# Minibinder mutants against the Porphyromonas ribonuclease P protein

The target was the ribonuclease P protein component from Porphyromonas.

Target sequence: MNPNGLSKEERLYLNREVEALFASRKSFSAFPFRIIIQTEEGCEGGVKILVSIPKKRLKHATDRNTMKRRTRESYRTNKSAIVAFARENGLVIRIGFLYIANELTPSDKVLRSVQYALDKIVSVLNE

Starting binder sequence: SDLSPEEKEALLARLRRLYREFKRLMKTEGARSPRAMRAYRRALKSLARSREIFGDDDDDLPGEVSDLFDSTFELMYEYKERLAQ

Folding the sequences together gives this model.
């Protein structure tokens, strides 16, 4: 069991979900990430995420694993507001975190960037 | 998934070939070429199916599989970015 992992319901992996994410033109920067957002009305609502740390960006597998772990933990510890928003509004919110930096990013900066991204998503969808 | 180990390997081999071809076309013909557009669509379908079959559980995925998925994702996003310019 991986206590720091995302639950299955939080993982963006189904065929149509991945295709929907790429059909979306909604994105913004929250360095070290490019954030891609897709929303869909759904009965219960919820939030699903995908984290992509390409080999082009970080050559060492240990560094890529480190950045995946930092990103998922930052999401896990800050997700409550966006999950509540999604459920209150019957929305499925799909978020892609694409790593665009070329070096490791410290945990505190990853946390701040994920916080900013999640707050911005809620702000944009609340308009 | 219900796929045999051989079927899973064939799926990954297909994604790897599609990724390489898409990357080549992006470099040689650019994002606006009809061939690059077709390569994008094929890579997207193969990536989506592969992620669904493997469940995208990064904790349990072999590193090569995770890397292929992430690299394909980035190349597809790069394609979308170039079209928007």
């Amino acid at each position: 069991m991986n206590p720091n992992g995302l639950s299955k319901e939080e993982r963006l992996y189904l065929n149509r979900e991945v295709e929907a994410l790429f059909a979306s033109r909604k994105s913004f920067s929250a360095f070290p990430f490019r954030i891609i957002i897709q929303t869909e009305e759904g009965c219960e609502g919820g939030v699903k995420i995908l984290v992509s740390i390409p080999k082009k960006r970080l050559k060492h597998a240990t560094d890529r694993n480190t950045m995946k772990r930092r990103t998922r933990e930052s999401y896990r510890t800050n997700k409550s507001a966006i999950v509540a928003f999604a459920r209150e509004n019957g929305l499925v919110i799909r978020i892609g975190f694409l790593y665009i930096a070329n070096e490791l990013t410290p945990s505190d900066k990853v946390l701040r960037s994920v916080q900013y991204a999640l707050d911005k998503i809620v702000s944009v969808l609340n308009e | 998934s219900d796929l045999s180990p051989e079927e899973k390997e064939a799926l990954l081999a297909r994604l790897r070939r599609l990724y390489r071809e898409f990357k080549r076309l992006m470099k040689t013909e650019g994002a606006r070429s009809p061939r690059a557009m077709r390569a994008y669509r094929r890579a997207l379908k193969s990536l989506a199916r592969s992620r669904e079959i493997f469940g995208d559980d990064d904790d349990d995925l072999p590193g090569e599989v995770s890397d292929l998925f992430d690299s394909t994702f980035e190349l597809m996003y790069e394609y979308k970015e170039r079209l928007a310019q």

All structures and binding effects described here were computed, and would need experiments to confirm them.

1. D56P replaced a binder loop aspartate that lay against target Y13. Compared with the starting design, the mutant was predicted to bind better, and it became the running best. The proline kept the Y13 contact and added a backbone hydrogen bond to target R11. Elsewhere, binder D59 gained a salt bridge to target R72 and binder K80 made new contacts with target F22 and S24, while binder R51 lost its hydrogen bond to the target L12 backbone. Proline restricts the backbone and may have held the loop in a suitable shape.

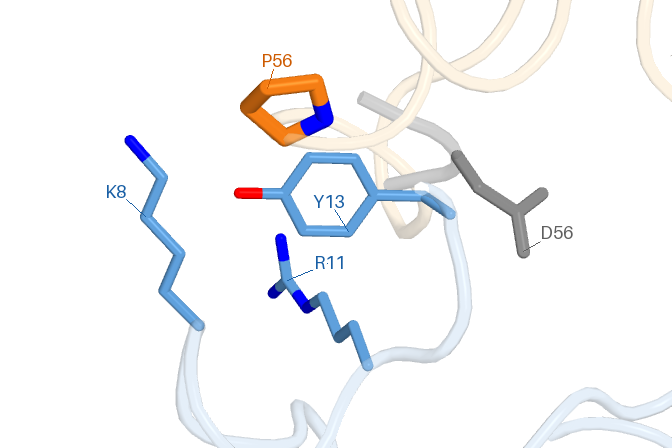
D56P with target K8, R11 and Y13, the old binder overlaid on the new pose (old side chain gray, new one orange, target residues blue). The close-ups each come from a single predicted structure, whose polar contacts are dashed; a bond that most other predictions lack is treated as absent in the text.

2. R51L changed an arginine in binder helix 2 that rested on target L50. Predicted binding resembled that of the running best, so the mutation was not kept. The leucine touched target V18 instead, apparently trading one nonpolar contact for another of similar value.

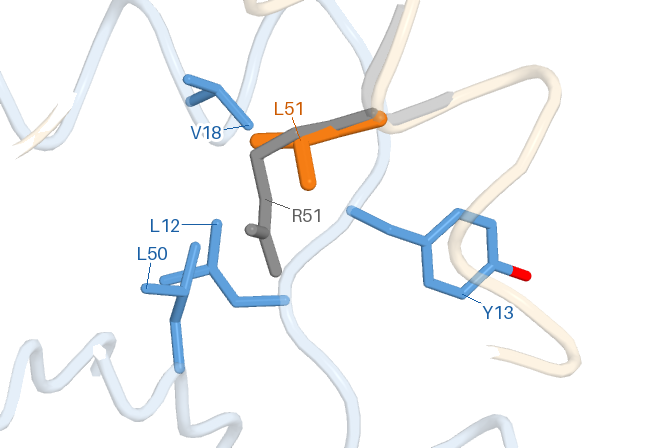
R51L with target L12, Y13, V18 and L50.

3. A48I enlarged a helix 2 alanine that sat against target N15 and V18. In the model, the change seemed to hurt binding badly. The isoleucine touched target N15 and E19. Nearby, binder E52 gained a hydrogen bond to target N15 but lost those to the Y13 and N15 backbones, along with its L14 contact. The added bulk probably disturbed a close fit against the target helix.

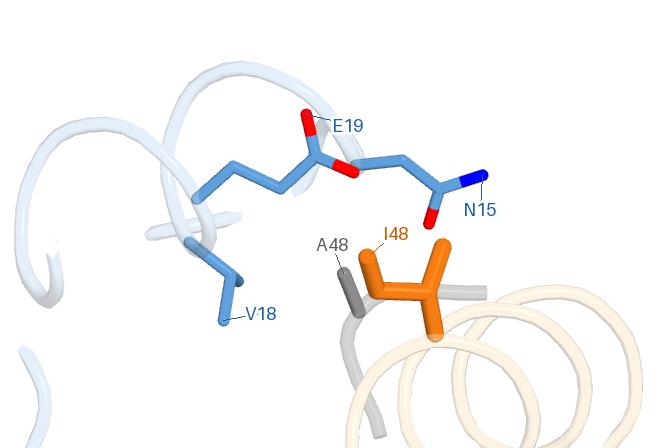
A48I with target N15, V18 and E19.

4. D67K reversed the charge of an aspartate in binder helix 3 that formed a salt bridge with target R64. This amounted to a large downgrade in predicted binding. The bridge disappeared and the lysine lay against target K55, suggesting that repulsion had replaced attraction at this basic patch.

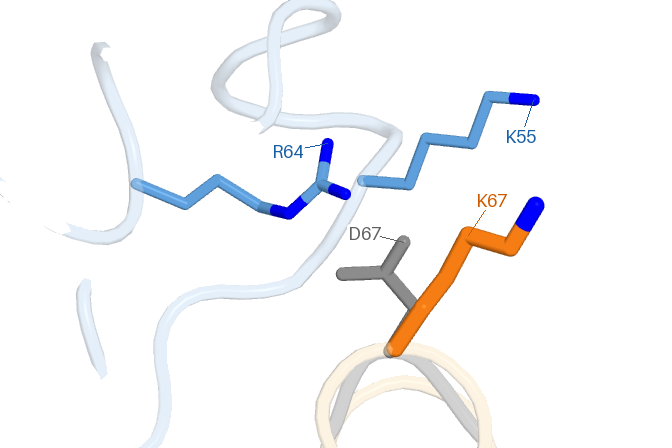
D67K with target K55 and R64.

5. M76L exchanged a helix 3 methionine that leaned on target F22. The mutant was predicted to bind more tightly than the running best and was carried forward. The leucine kept the F22 contact, and binder E81 gained a salt bridge with target R34. The less flexible leucine may have fitted the aromatic ring better, although the unchanged local contact did not explain the gain.

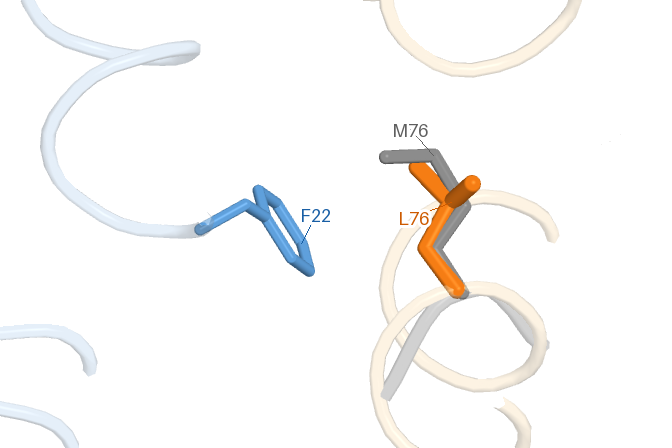
M76L with target F22.

6. E74L removed a helix 3 glutamate that touched target P54, K56 and L98 and formed salt bridges with K56 and R57. Against the running best, computed binding came out about equal, and the glutamate stayed. The leucine preserved the packing without the bridges. Binder E78 paired with target K56 instead, while the links from binder Y77 to target S27 and binder E81 to target R34 were lost. Packing appeared to matter more than charge at this position.

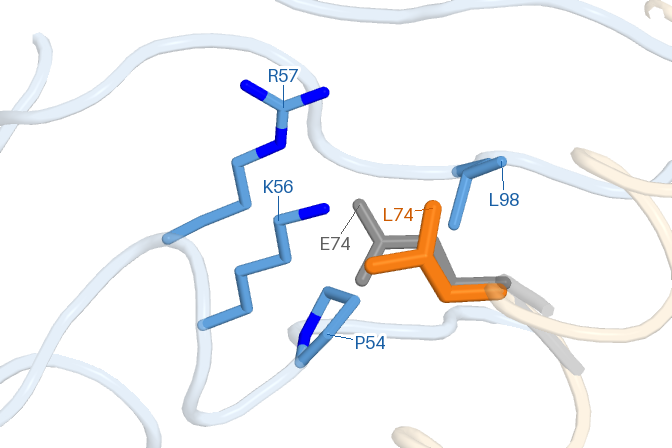
E74L with target P54, K56, R57 and L98.

7. A48V put a branched side chain on the alanine, which in the running best touched target N15, V18 and E19. Modelled binding trailed that of the running best by a wide margin. The valine reached the same residues, but binder L44 came away from target E19, and binder E52 lost its backbone hydrogen bond to target Y13 and its contact with L14. Even this modest increase in size seemed to unseat the neighbouring residues.

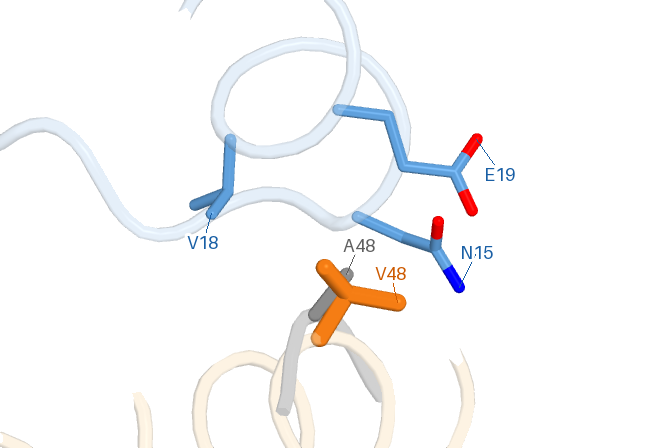
A48V with target N15, V18 and E19.

8. A48T placed a polar residue at the same site, where alanine met target N15, V18 and E19. The change appeared to do considerable harm to predicted binding. The threonine kept those contacts and hydrogen-bonded to N15, but binder L44 again left target E19, and binder E81 lost its bridge to target R34. Isoleucine, valine and threonine are all larger than alanine and branched at the beta carbon, so crowding, a less stable helix or both could have been responsible.

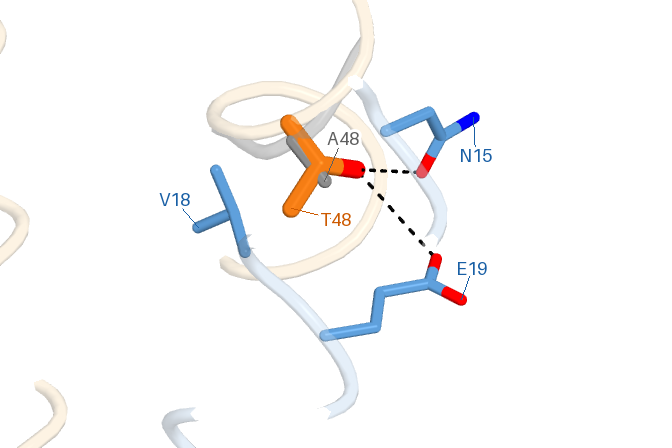
A48T with target N15, V18 and E19.

9. K80S shortened a helix 3 lysine that touched target F22 and hydrogen-bonded to the backbones of F22 and S24. The mutant was expected to bind about as tightly as the running best and was set aside. The serine only grazed F22, and binder E78 gained a salt bridge with target K56. The lysine's hydrogen bonds probably contributed little overall.

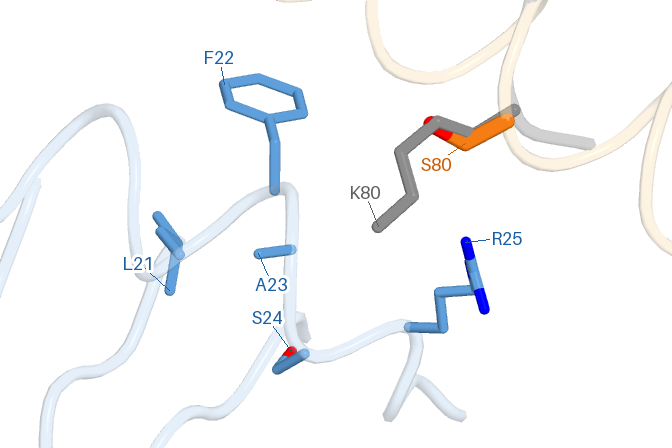
K80S with target L21, F22, A23, S24 and R25.

10. K45R swapped a helix 2 lysine that made only glancing contact with target E19. The prediction put the mutant level with the running best, which stayed unchanged. The arginine was similarly peripheral, which probably explained the result, and the loss of the bridge from binder E81 to target R34 had no evident cost.

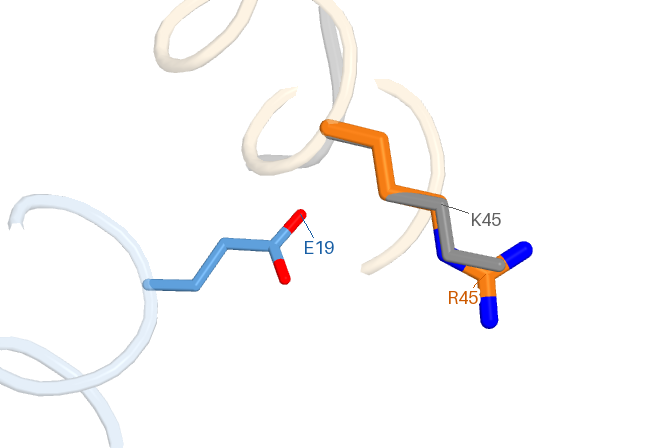
K45R with target E19.

11. D70L replaced a helix 3 aspartate that nestled against target S52 and I53. Its backbone hydrogen-bonded to S52, while its side chain bonded to the I53 backbone and formed a salt bridge with target K68. Predicted binding fell far behind that of the running best. The mutant could not be placed reliably on the target, so its contacts were unknown. Leucine can neither pair with a charge nor hydrogen-bond through its side chain, so the mutation probably removed a polar anchor.

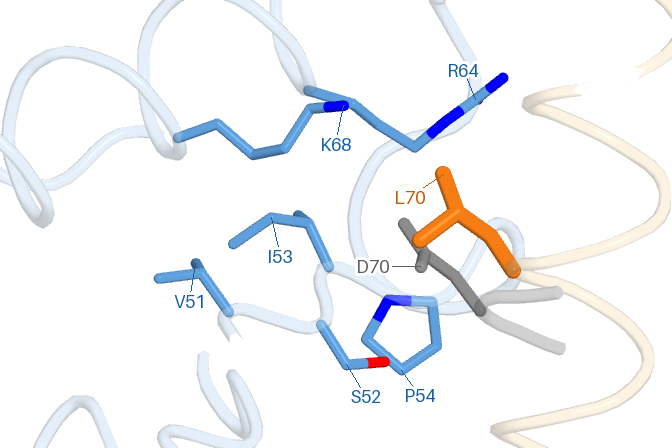
D70L with target V51, S52, I53, P54, R64 and K68.

12. E74V put a short, branched residue in place of the glutamate that contacted target P54, K56, R57 and L98. The change seemed to hurt computed binding. Of those partners the valine kept only P54. Binder F73 also lost contact with target S52, and binder Y77 lost its hydrogen bond to target R34. Because leucine had been tolerated, valine's shorter reach or poorer fit in a helix was a likelier cause than the missing charge.

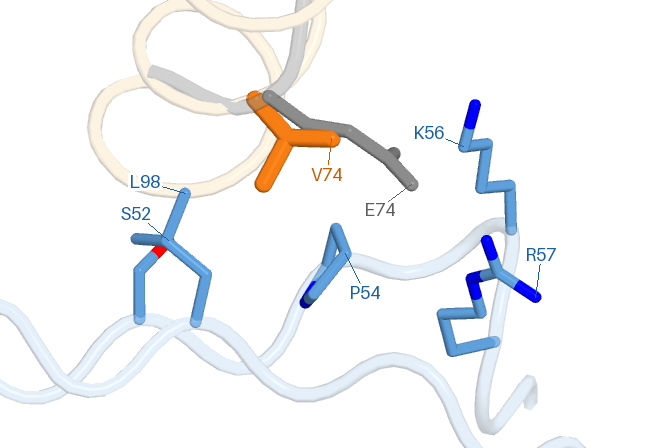
E74V with target S52, P54, K56, R57 and L98.

13. E74R reversed the charge of that glutamate, the salt-bridge partner of target K56 and R57. It counted as a neutral mutation for predicted binding and was not adopted. The arginine lay along target P54 and K56, despite sharing the latter's positive charge. This supported the inference that a long, helix-friendly side chain mattered more here than its charge.

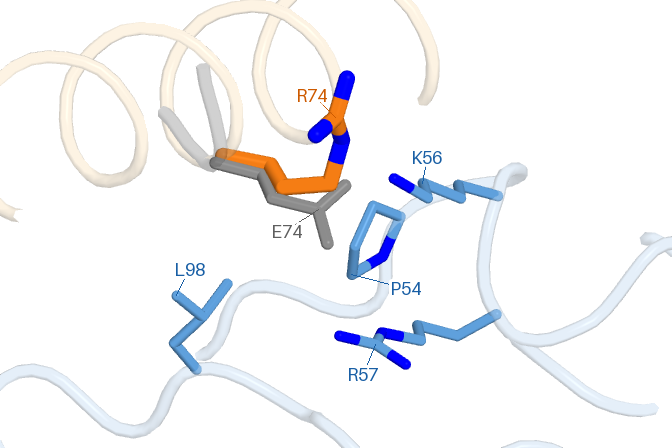
E74R with target P54, K56, R57 and L98.

14. Y77V shrank a helix 3 tyrosine that hydrogen-bonded to target S27 and R34 and rested on R34, I36 and L98. The mutant was computed to bind more tightly than the running best and took its place. The valine gave up those hydrogen bonds and sat against target F22, I36 and L98. Binder D70 now bonded to target S52 through its side chain instead of its backbone. A compact nonpolar residue probably matched this hydrophobic patch better than the long tyrosine had.

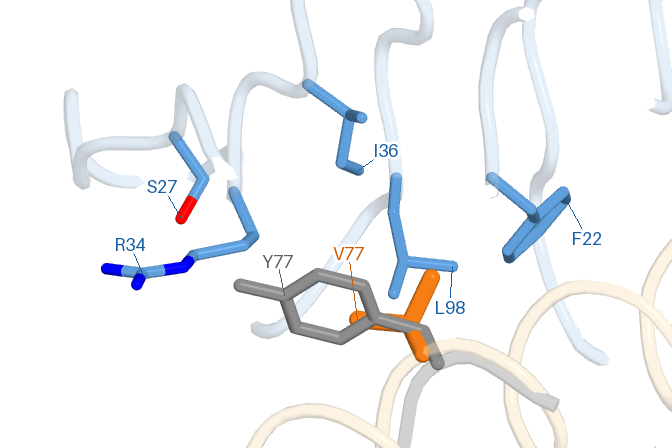
Y77V with target F22, S27, R34, I36 and L98.

15. E52Y replaced a helix 2 glutamate that touched target L14 and N15, made a backbone-to-backbone hydrogen bond with Y13 and bonded to the N15 backbone. Relative to the running best, predicted binding was worse. The tyrosine lay against target Y13, L14 and N15 but made neither hydrogen bond. Packing by the ring apparently could not make up for them.

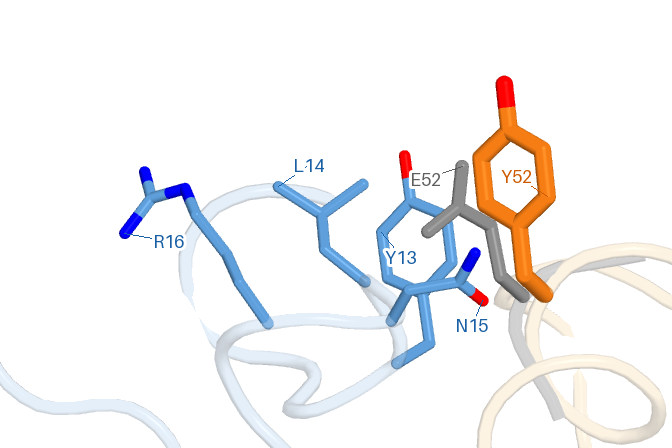
E52Y with target Y13, L14, N15 and R16.

16. E52R put a positive charge where the same glutamate engaged target Y13, L14 and N15. Modelled binding fell short of that of the running best. The arginine kept the backbone bond with Y13 and hydrogen-bonded to N15, but lost the L14 contact and the bond to the N15 backbone. Both mutants at this position lacked that last bond, suggesting that the carboxylate was useful as an acceptor at the start of the target helix.

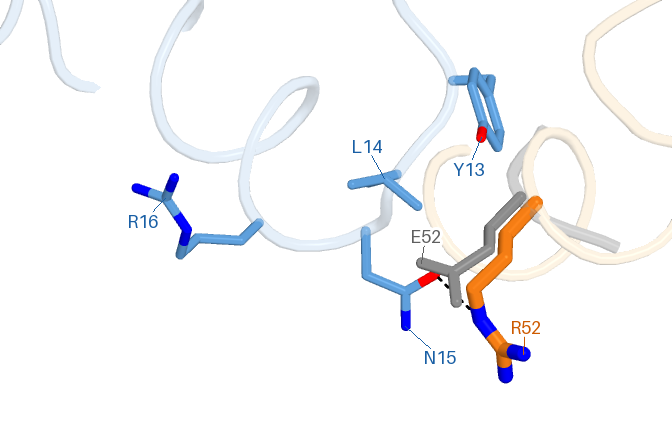
E52R with target Y13, L14, N15 and R16.

17. K80F substituted an aromatic ring for the lysine that hydrogen-bonded to the backbones of target F22 and S24. The change seemed to do little to predicted binding, and the lysine was retained. The phenylalanine spread over target F22, R25, S27 and I36, and binder E81 made new contacts with target S27 and R34. Since serine had also been neutral, this position probably had little influence, however extensive its contacts looked.

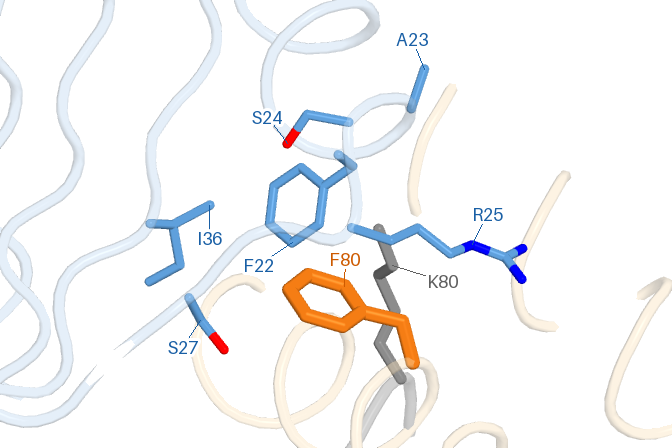
K80F with target F22, A23, S24, R25, S27 and I36.

18. L76K introduced a charge in place of the leucine resting on target F22. This was a severe downgrade to expected binding. The lysine still touched F22 and hydrogen-bonded to the target F22 and S24 backbones, but binder L44, F73 and V77 lost their contacts with target E19, L21 and F22, respectively. A charged group beside the hydrophobic patch probably loosened packing that was worth more than the new bonds.

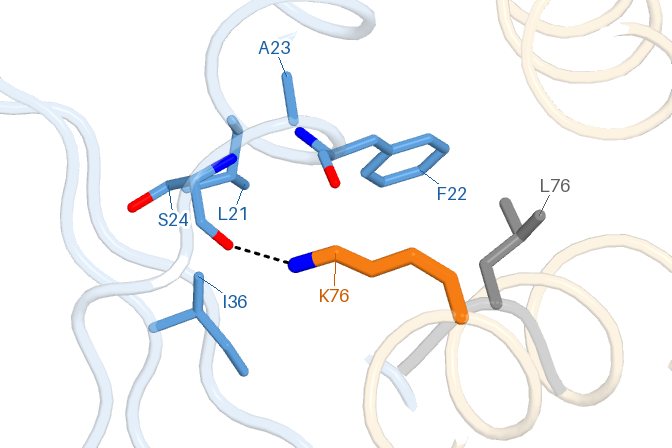
L76K with target L21, F22, A23, S24 and I36.

The best design overall was D56P+M76L+Y77V, from mutant 14. It was predicted to bind far better than the starting design, and its interface was modelled with confidence.

Final binder sequence: SDLSPEEKEALLARLRRLYREFKRLMKTEGARSPRAMRAYRRALKSLARSREIFGPDDDDLPGEVSDLFDSTFELLVEYKERLAQ

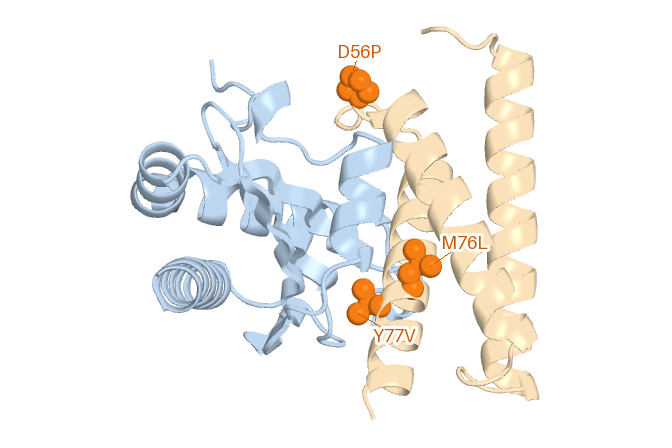
The whole final complex, with the target in pale blue, the binder in pale orange and the side chains that differ from the start as orange spheres.

Taken together, the predictions favored a nonpolar face on binder helix 3 against target F22, I36 and L98, with leucine at binder position 76 and valine at 77. Binder F73 contacted this patch broadly, although it was never mutated. Beside it, the predictions favored aspartate at binder position 67, opposite target R64, and at 70, opposite target S52, I53 and K68. On helix 2 they favored a small alanine at 48 and a glutamate at 52 that could bond to the target backbone, followed by proline at 56 in the loop.

Binder position 74 accepted glutamate, leucine or arginine, and positions 45, 51 and 80 tolerated the substitutions tried. The predictions weighed most heavily against larger, beta-branched residues at 48, lysine at 67 or 76 and leucine at 70, and less heavily against valine at 74 and tyrosine or arginine at 52.